# Side-chain swaps in a nanobody against a DUF86 domain-containing protein

The target is a DUF86 domain-containing protein from Candidatus Uhrbacteria.

Target sequence: MASKSDDLYIEHILEASDQIIHYVDGLDWQDFIQDRKTHDACIRQIEIIGEAAKRLSNNCTNAVDLPWKEITGTRDFLIHNYAEVDLRSLWTTIQEDIPVLKERLNNFLIGKTYL

Starting nanobody, numbered sequentially along its chain: EVQLVESGGGLVQAGESLRLSCAASGSISNIRAMGWYRQPPGKQREGVAAIFNSGVTVYAESVKGRFAISKANAKNTVYLQMNSLRPEDTAVYYCKVSTEAGDYWGQGTQVTVSS

Predicted complex (target, then binder):
């Protein structure tokens, strides 16, 4: 059974994803690179996503076609030299990966709510 | 024990809008999610939209961009705004409330969309 615990962790992932989208709403690349507060806020949400993903059951991660190993390790890929953020990778994650993550988890949740 | 009352169904022409309401009463603590399901004629019940306590929403692919789920916490009521209705949206629509104690279903309200 994809458990009620899995559902809670998926909700956390979706909420964090929505926060990231909200934080960058209306920003282009030039705006983004200058906005340290937004970088830090997005990285925190990515950490939440990674932590929630680590807690998903194998039944859930086998049922949803996503790169779970990469999702759980995204923060480590974004931060170099102890504290330096790879802004290109962060922006790409936000613009390309977060929407796919949302779509796949949305479809999983709505598809399993039938009786 | 939770009791659900749906309203707002009816007969409309393609392209028109309807708004469904579902009011929850009884032992309504610890609601985790509220949502809408539908059963088209001769088909299995399918998920339409859900809104979680956190505010996270999920939608079936077939209704994204046309339907919007919302809630009024003070009234323990969930709404489904259905725009740009199509004949394929014809179904009995059921409200569902998920709590820690279990899932509860409404009696259903008929929505019929004529071409």
């Amino acid at each position: 059974m994809a458990s009620k615990s899995d559902d809670l962790y998926i909700e956390h992932i979706l909420e964090a994803s929505d926060q990231i989208i909200h934080y960058v709403d209306g920003l282009d690349w030039q705006d983004f690179i200058q906005d340290r507060k937004t970088h830090d806020a997005c990285i925190r949400q990515i950490e939440i996503i990674g932590e929630a993903a680590k807690r998903l059951s194998n039944n859930c991660t086998n049922a949803v076609d996503l790169p779970w190993k990469e999702i759980t390790g995204t923060r480590d890929f974004l931060i170099h030299n102890y504290a330096e953020v790879d802004l290109r990778s962060l922006w790409t994650t936000i613009q390309e990966d977060i929407p796919v993550l949302k779509e796949r988890l949305n479809n999983f949740l709505i598809g399993k709510t039938y009786l | 024990e939770v009791q659900l009352v749906e309203s707002g169904g009816g007969l409309v022409q393609a392209g028109e809008s309807l708004r469904l309401s579902c009011a929850a009463s009884g032992s309504i603590s610890n609601i985790r999610a509220m949502g809408w399901y539908r059963q088209p004629p001769g088909k299995q019940r399918e998920g339409v939209a859900a809104i979680f306590n956190s505010g996270v929403t999920v939608y079936a692919e077939s209704v994204k961009g046309r339907f919007a789920i919302s809630k009024a916490n003070a009234k323990n009521t969930v709404y489904l705004q259905m725009n740009s209705l199509r004949p394929e949206d014809t179904a009995v629509y059921y409200c569902k409330v998920s709590t820690e104690a279990g899932d509860y279903w409404g009696q259903g309200t008929q929505v019929t969309v004529s071409s």

Every structure and binding outcome here is a computer prediction, not a measurement.

## Trial 1

Q: What happens when the binder takes R32K in CDR1 and T57S in CDR2?

A: The pair ranks worse than the start. R32 hydrogen-bonds to the backbone of target K4, whereas the shorter lysine only grazes that residue. Position 57 brushes target N106 either way. Losing a bond with nothing in return may be the cost.

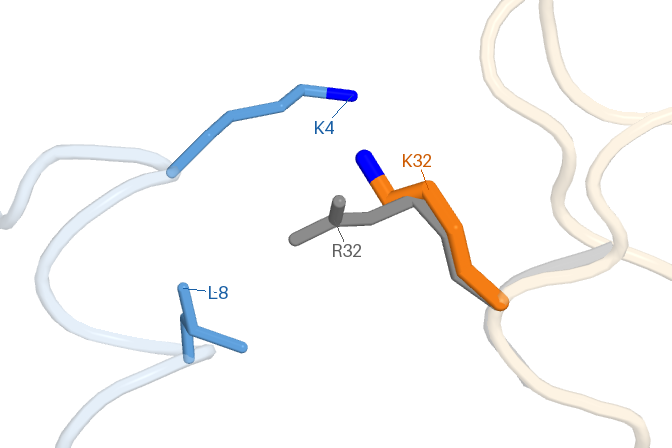
R32K beside target K4 and L8, with the old side chain gray, the new one orange and target residues blue. Each close-up shows one of several predicted models, with close polar atoms joined by dashes; a bond that most other predictions lack is treated as absent in the text.

## Trial 2

Q: How does the starting binder fare with F52V in CDR2 and K96M in CDR3?

A: These swaps are predicted to be deleterious, and the binder sits differently. F52 lies against target E11 and L109, while the smaller valine meets I110 and Y114. Methionine cannot repeat K96's hydrogen bond to the backbone of target T113 and just skims Y114. Either change could explain the shift.

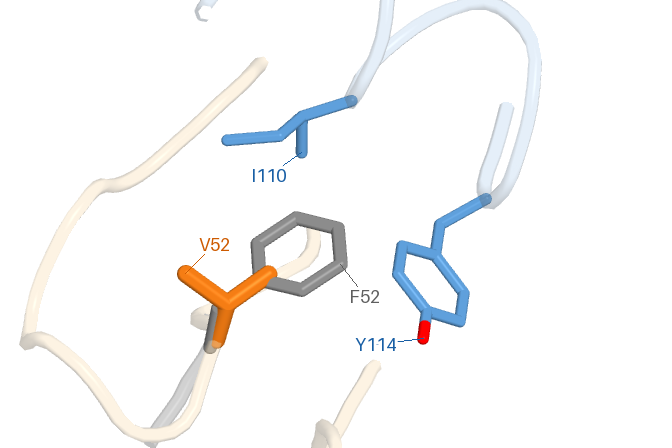
F52V near target I110 and Y114, with the old binder overlaid on the new pose.

## Trial 3

Q: What about F52I with S54G, both in the binder's CDR2?

A: This variant ranks far worse, and no reliable pose emerges. Isoleucine is hydrophobic but lacks the flat ring that rests on target E11 and L109. Glycine removes a side chain that lightly touches target E11 and E15.

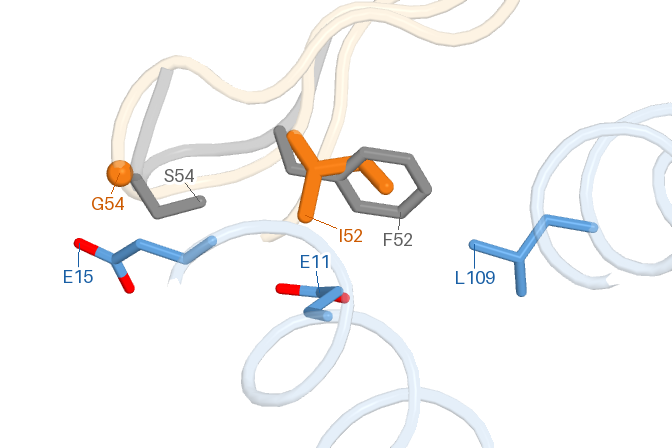
F52I and S54G overlaid on the earlier pose, with target E11, E15 and L109.

## Trial 4

Q: Suppose the binder takes R32E and S54T instead?

A: The prediction is strongly deleterious, with no dependable placement. Glutamate cannot donate R32's hydrogen bond to target K4, and it brings negative charge toward an acidic helix. Threonine adds a branch near target E11 and E15. Either might be responsible.

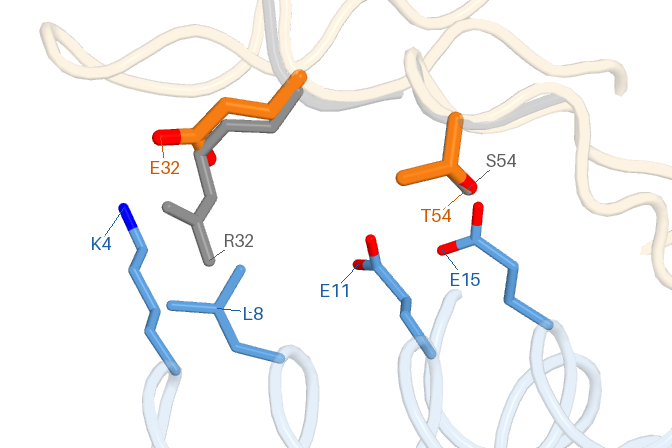
R32E and S54T overlaid on the earlier pose, with target K4, L8, E11 and E15.

## Trial 5

Q: Farther along the binder's CDR2, what do V58T and Y59L do?

A: They rank far worse, leaving the pose uncertain. V58 nestles against target N106 and I110, where threonine's hydroxyl may be too polar. Y59 bonds to target N106 through its backbone, which leucine could in principle also do.

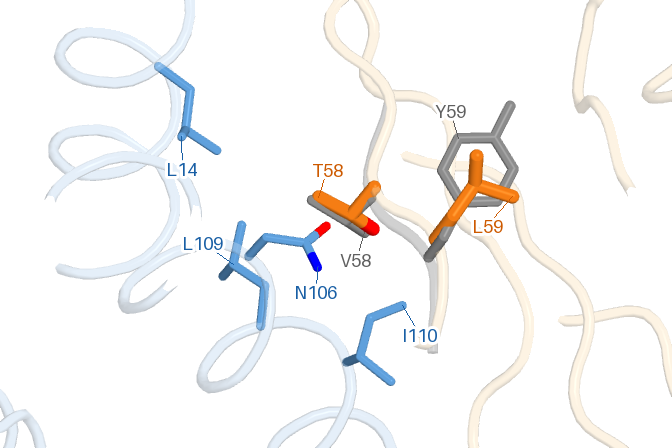
V58T and Y59L with target L14, N106, L109 and I110.

## Trial 6

Q: What follows from S54A and V56Y in the same binder loop?

A: The pair is predicted to be highly deleterious and yields no trustworthy pose. V56 fits against L14 and E15 on a target helix, where tyrosine may be too large. Alanine also removes the hydroxyl near target E11 and E15.

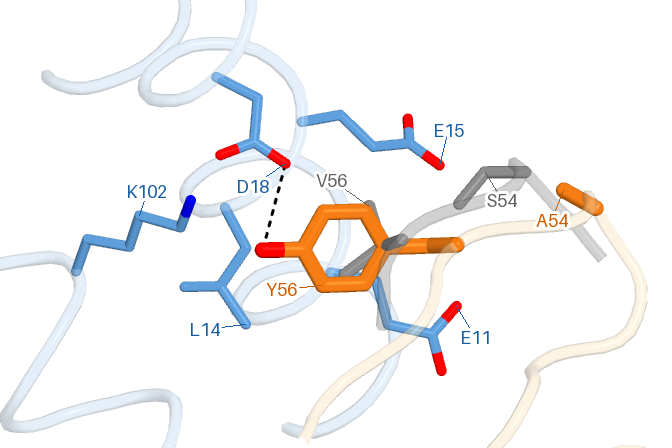
S54A and V56Y with target E11, L14, E15, D18 and K102.

## Trial 7

Q: How does the binder respond to F52G plus T99R in CDR3?

A: It ranks far worse and cannot be placed with confidence. Glycine removes the whole side chain covering target E11 and L109. T99 grazes target K4, so arginine there might add charge repulsion.

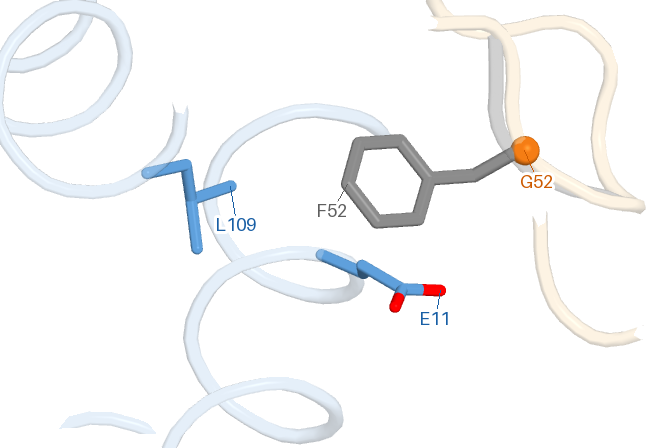
F52G overlaid on the earlier pose, with target E11 and L109.

## Trial 8

Q: And F52K together with S54Y in the binder?

A: A strongly deleterious effect is predicted, without a settled pose. Lysine could in principle pair with target E11, but it probably replaces the ring poorly against L109. Tyrosine may crowd target E11 and E15.

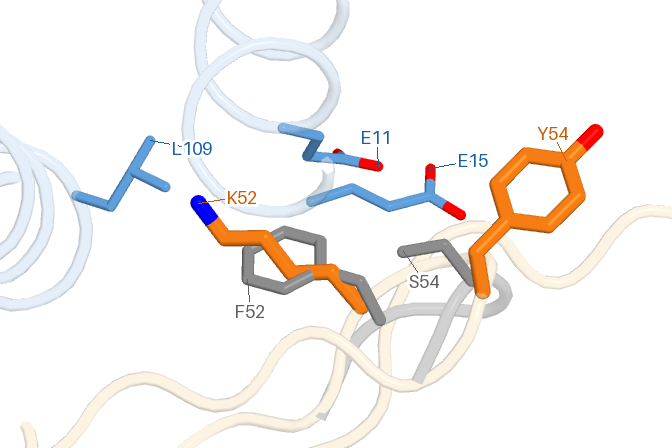
F52K and S54Y overlaid on the earlier pose, with target E11, E15 and L109.

## Trial 9

Q: What comes of the binder swaps R32M in CDR1 and A101E in CDR3?

A: The pair is predicted to be beneficial and becomes the best design so far. Methionine trades R32's hydrogen bond for packing against target K4, while position 101 has no lasting contact before or after. Target K4 also gains a hydrogen bond from the backbone of binder T99 and a salt bridge with binder D103. Removing a positive charge may let this lysine settle in, though neither swap is tested alone.

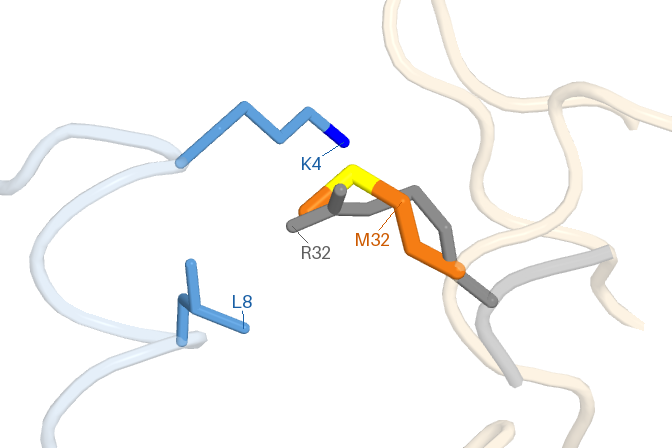
R32M beside target K4 and L8.

## Trial 10

Q: With M32 and E101 carried forward, what do the binder swaps Y59H and S98D do?

A: Their predicted effect is neutral, so they are not kept. H59 retains the backbone bond to target N106. In CDR3, S98 brushes target K4, whereas D98 leans on Y114, and binder T99 loses its bond to K4. Gain and loss may cancel.

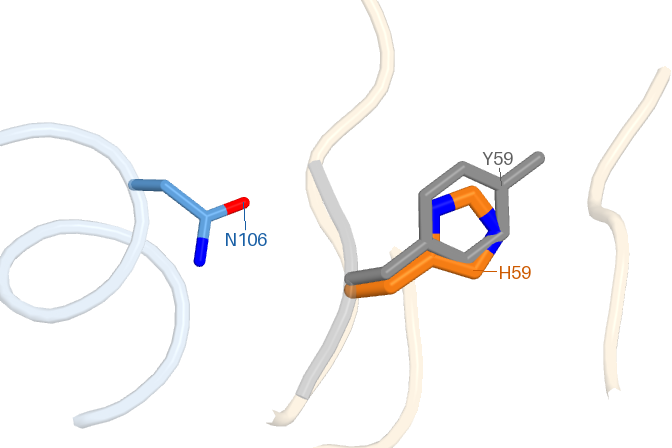
Y59H beside target N106.

## Trial 11

Q: Where do F52R and V56T leave the binder?

A: It ranks far worse, with no credible pose. Arginine replaces the ring on target E11 and L109 with a flexible, charged group. Threonine puts a hydroxyl where V56 now contacts target E11, L14 and E15. Both probably erode hydrophobic packing.

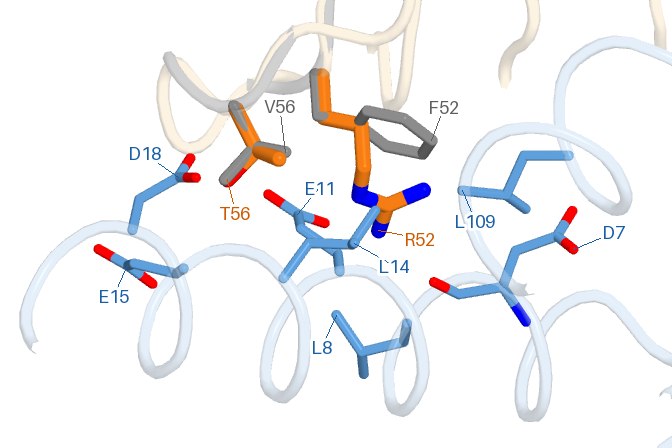
F52R and V56T overlaid on the earlier pose, with target residues including E11, L14, E15 and L109.

## Trial 12

Q: What is the effect of Y59I and S98N in the binder?

A: The variant ranks about level with the best design so far and is set aside. I59 keeps the backbone bond to target N106, which needs no particular side chain. N98 gives up serine's slight touch on target K4, and binder S54 loses a backbone bond to target E11, apparently at little cost.

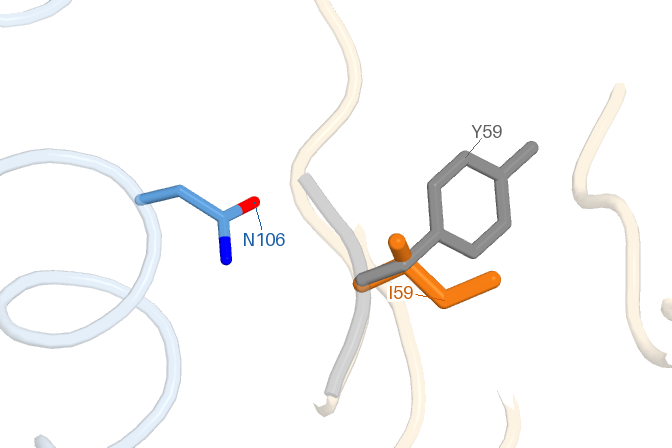
Y59I beside target N106.

## Trial 13

Q: What if the binder pairs F52R with V56W?

A: This is predicted to be severely deleterious, and the pose is unresolved. The ring against target E11 and L109 is gone, and tryptophan may overfill valine's place against E11, L14 and E15.

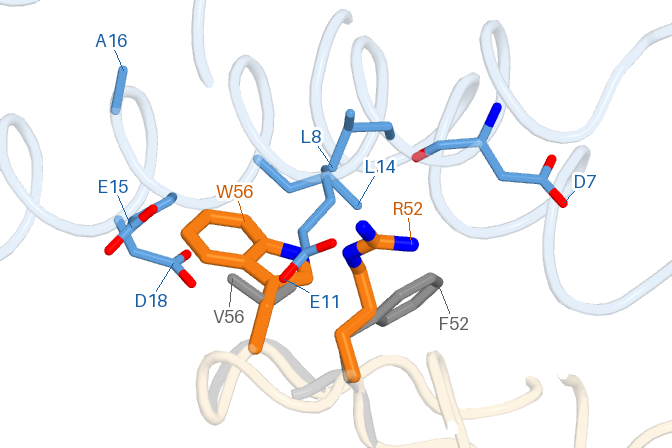
F52R and V56W overlaid on the earlier pose, with target residues including D7, E11, L14 and E15.

## Trial 14

Q: How do V58D and Y59R play out in the binder's CDR2?

A: They rank far worse, with no convincing placement. V58 sits against target N106, L109 and I110, a largely hydrophobic patch where burying aspartate should be costly. Arginine could still offer Y59's backbone bond to N106, so suspicion falls more on position 58.

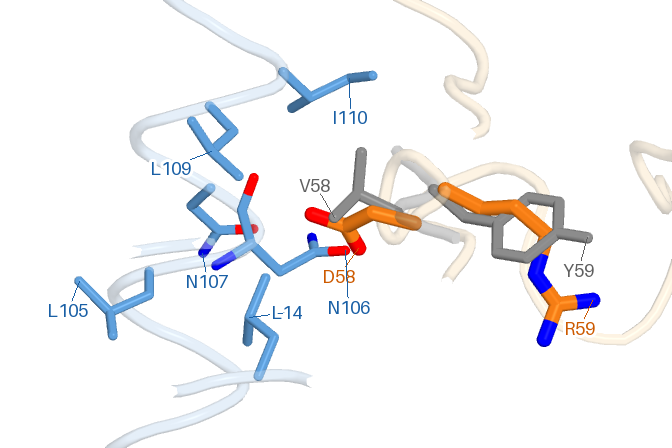
V58D and Y59R with target residues including N106, L109 and I110.

## Trial 15

Q: What happens with the binder swaps A33K in CDR1 and S98D in CDR3?

A: The pair ranks better and is now the best design so far. A33 has no lasting contact, but lysine reaches target D7 to form a salt bridge, and binder F52 now also rests on D7. Position 98 moves from grazing target K4 to lying near D7, a like charge. The salt bridge is the likelier benefit, although it is not isolated.

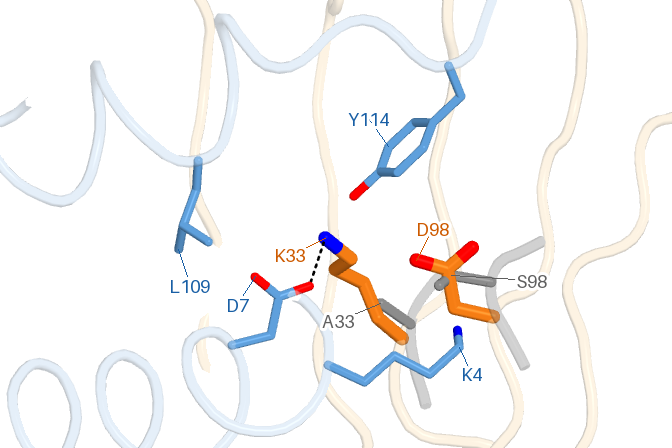
A33K and S98D with target K4, D7, L109 and Y114.

## Trial 16

Q: With K33 and D98 also retained, what do N53A and Y59N do in the binder's CDR2?

A: They are predicted to be neutral and are not adopted. Position 53 only skims target E11 with either side chain, and N59 preserves the backbone bond to target N106.

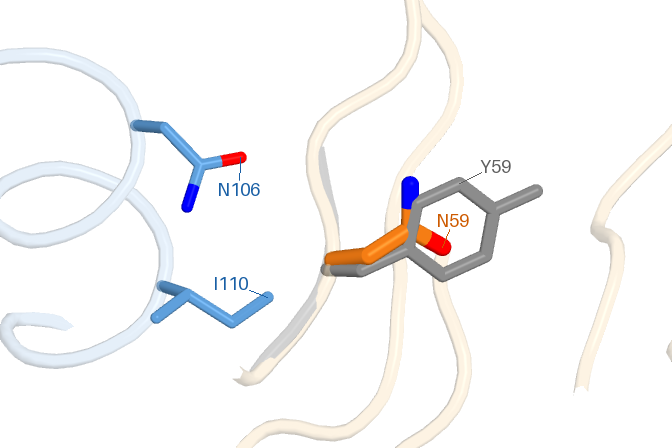
Y59N with target N106 and I110.

## Trial 17

Q: How about the binder swaps V58I in CDR2 and G102P in CDR3?

A: The prediction is beneficial, and both are kept. V58 at this stage contacts target N106 and L109, and the longer isoleucine reaches I110 too, plausibly filling the patch better. Position 102 makes no steady contact either way, though proline might stiffen the loop. The gain comes despite binder E61 approaching the like-charged target E103.

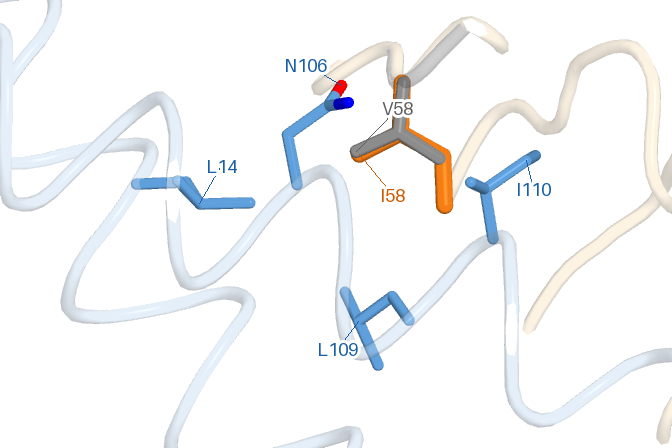
V58I with target L14, N106, L109 and I110.

## Trial 18

Q: What do F52L and T99N do to the binder?

A: The variant ranks far worse than the best design so far. F52 spans target D7, E11 and L109, but leucine keeps only E11. N99 maintains the backbone bond to target K4, which points to the lost ring as the likelier cause.

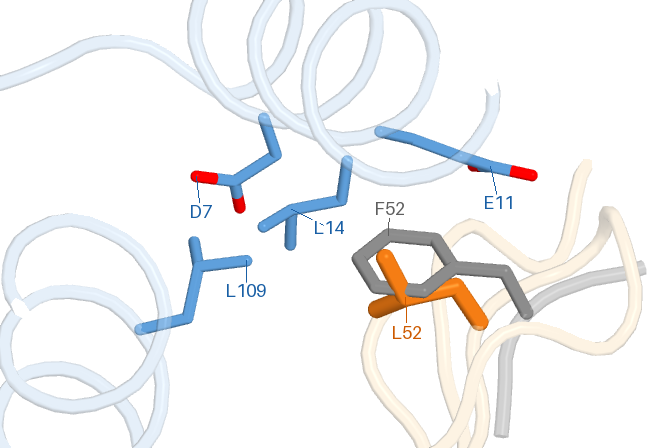
F52L with target D7, E11, L14 and L109.

## What this target wants from a binder

The best design overall comes from trial 17 and carries R32M, A33K, V58I, S98D, A101E and G102P. It ranks far better than the start, and its predicted interface is confident.

Final nanobody: EVQLVESGGGLVQAGESLRLSCAASGSISNIMKMGWYRQPPGKQREGVAAIFNSGVTIYAESVKGRFAISKANAKNTVYLQMNSLRPEDTAVYYCKVDTEEPDYWGQGTQVTVSS

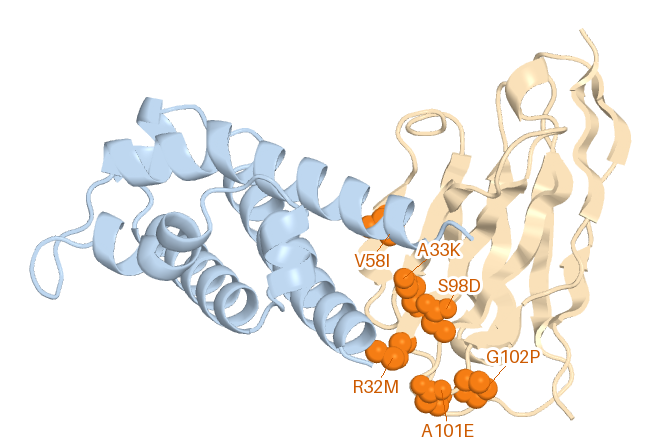
The final complex, with the target pale blue, the binder pale orange and changed side chains as orange spheres.

The predictions favor a hydrophobic CDR2 against the target's helices: binder F52 across target D7, E11 and L109, a compact V56 against E11, L14 and E15, and I58 against N106, L109 and I110. Binder S54 hydrogen-bonds to target E11, and every variant replacing it ranks far worse. Binder position 59 bonds through its backbone and accepts histidine, isoleucine or asparagine as well as tyrosine.

Near the start of the target chain, the predictions favor binder M32 against target K4, with the T99 backbone and D103 also engaging that lysine, and binder K33 paired with target D7. At the other end, framework Y37 and Q44 rest on target T113 and L115.

Because swaps come in pairs, individual effects remain inferences. Still, the predictions argue against replacing binder F52, putting lysine or glutamate at 32, bulky or polar side chains at 56, and polar or charged ones at 58.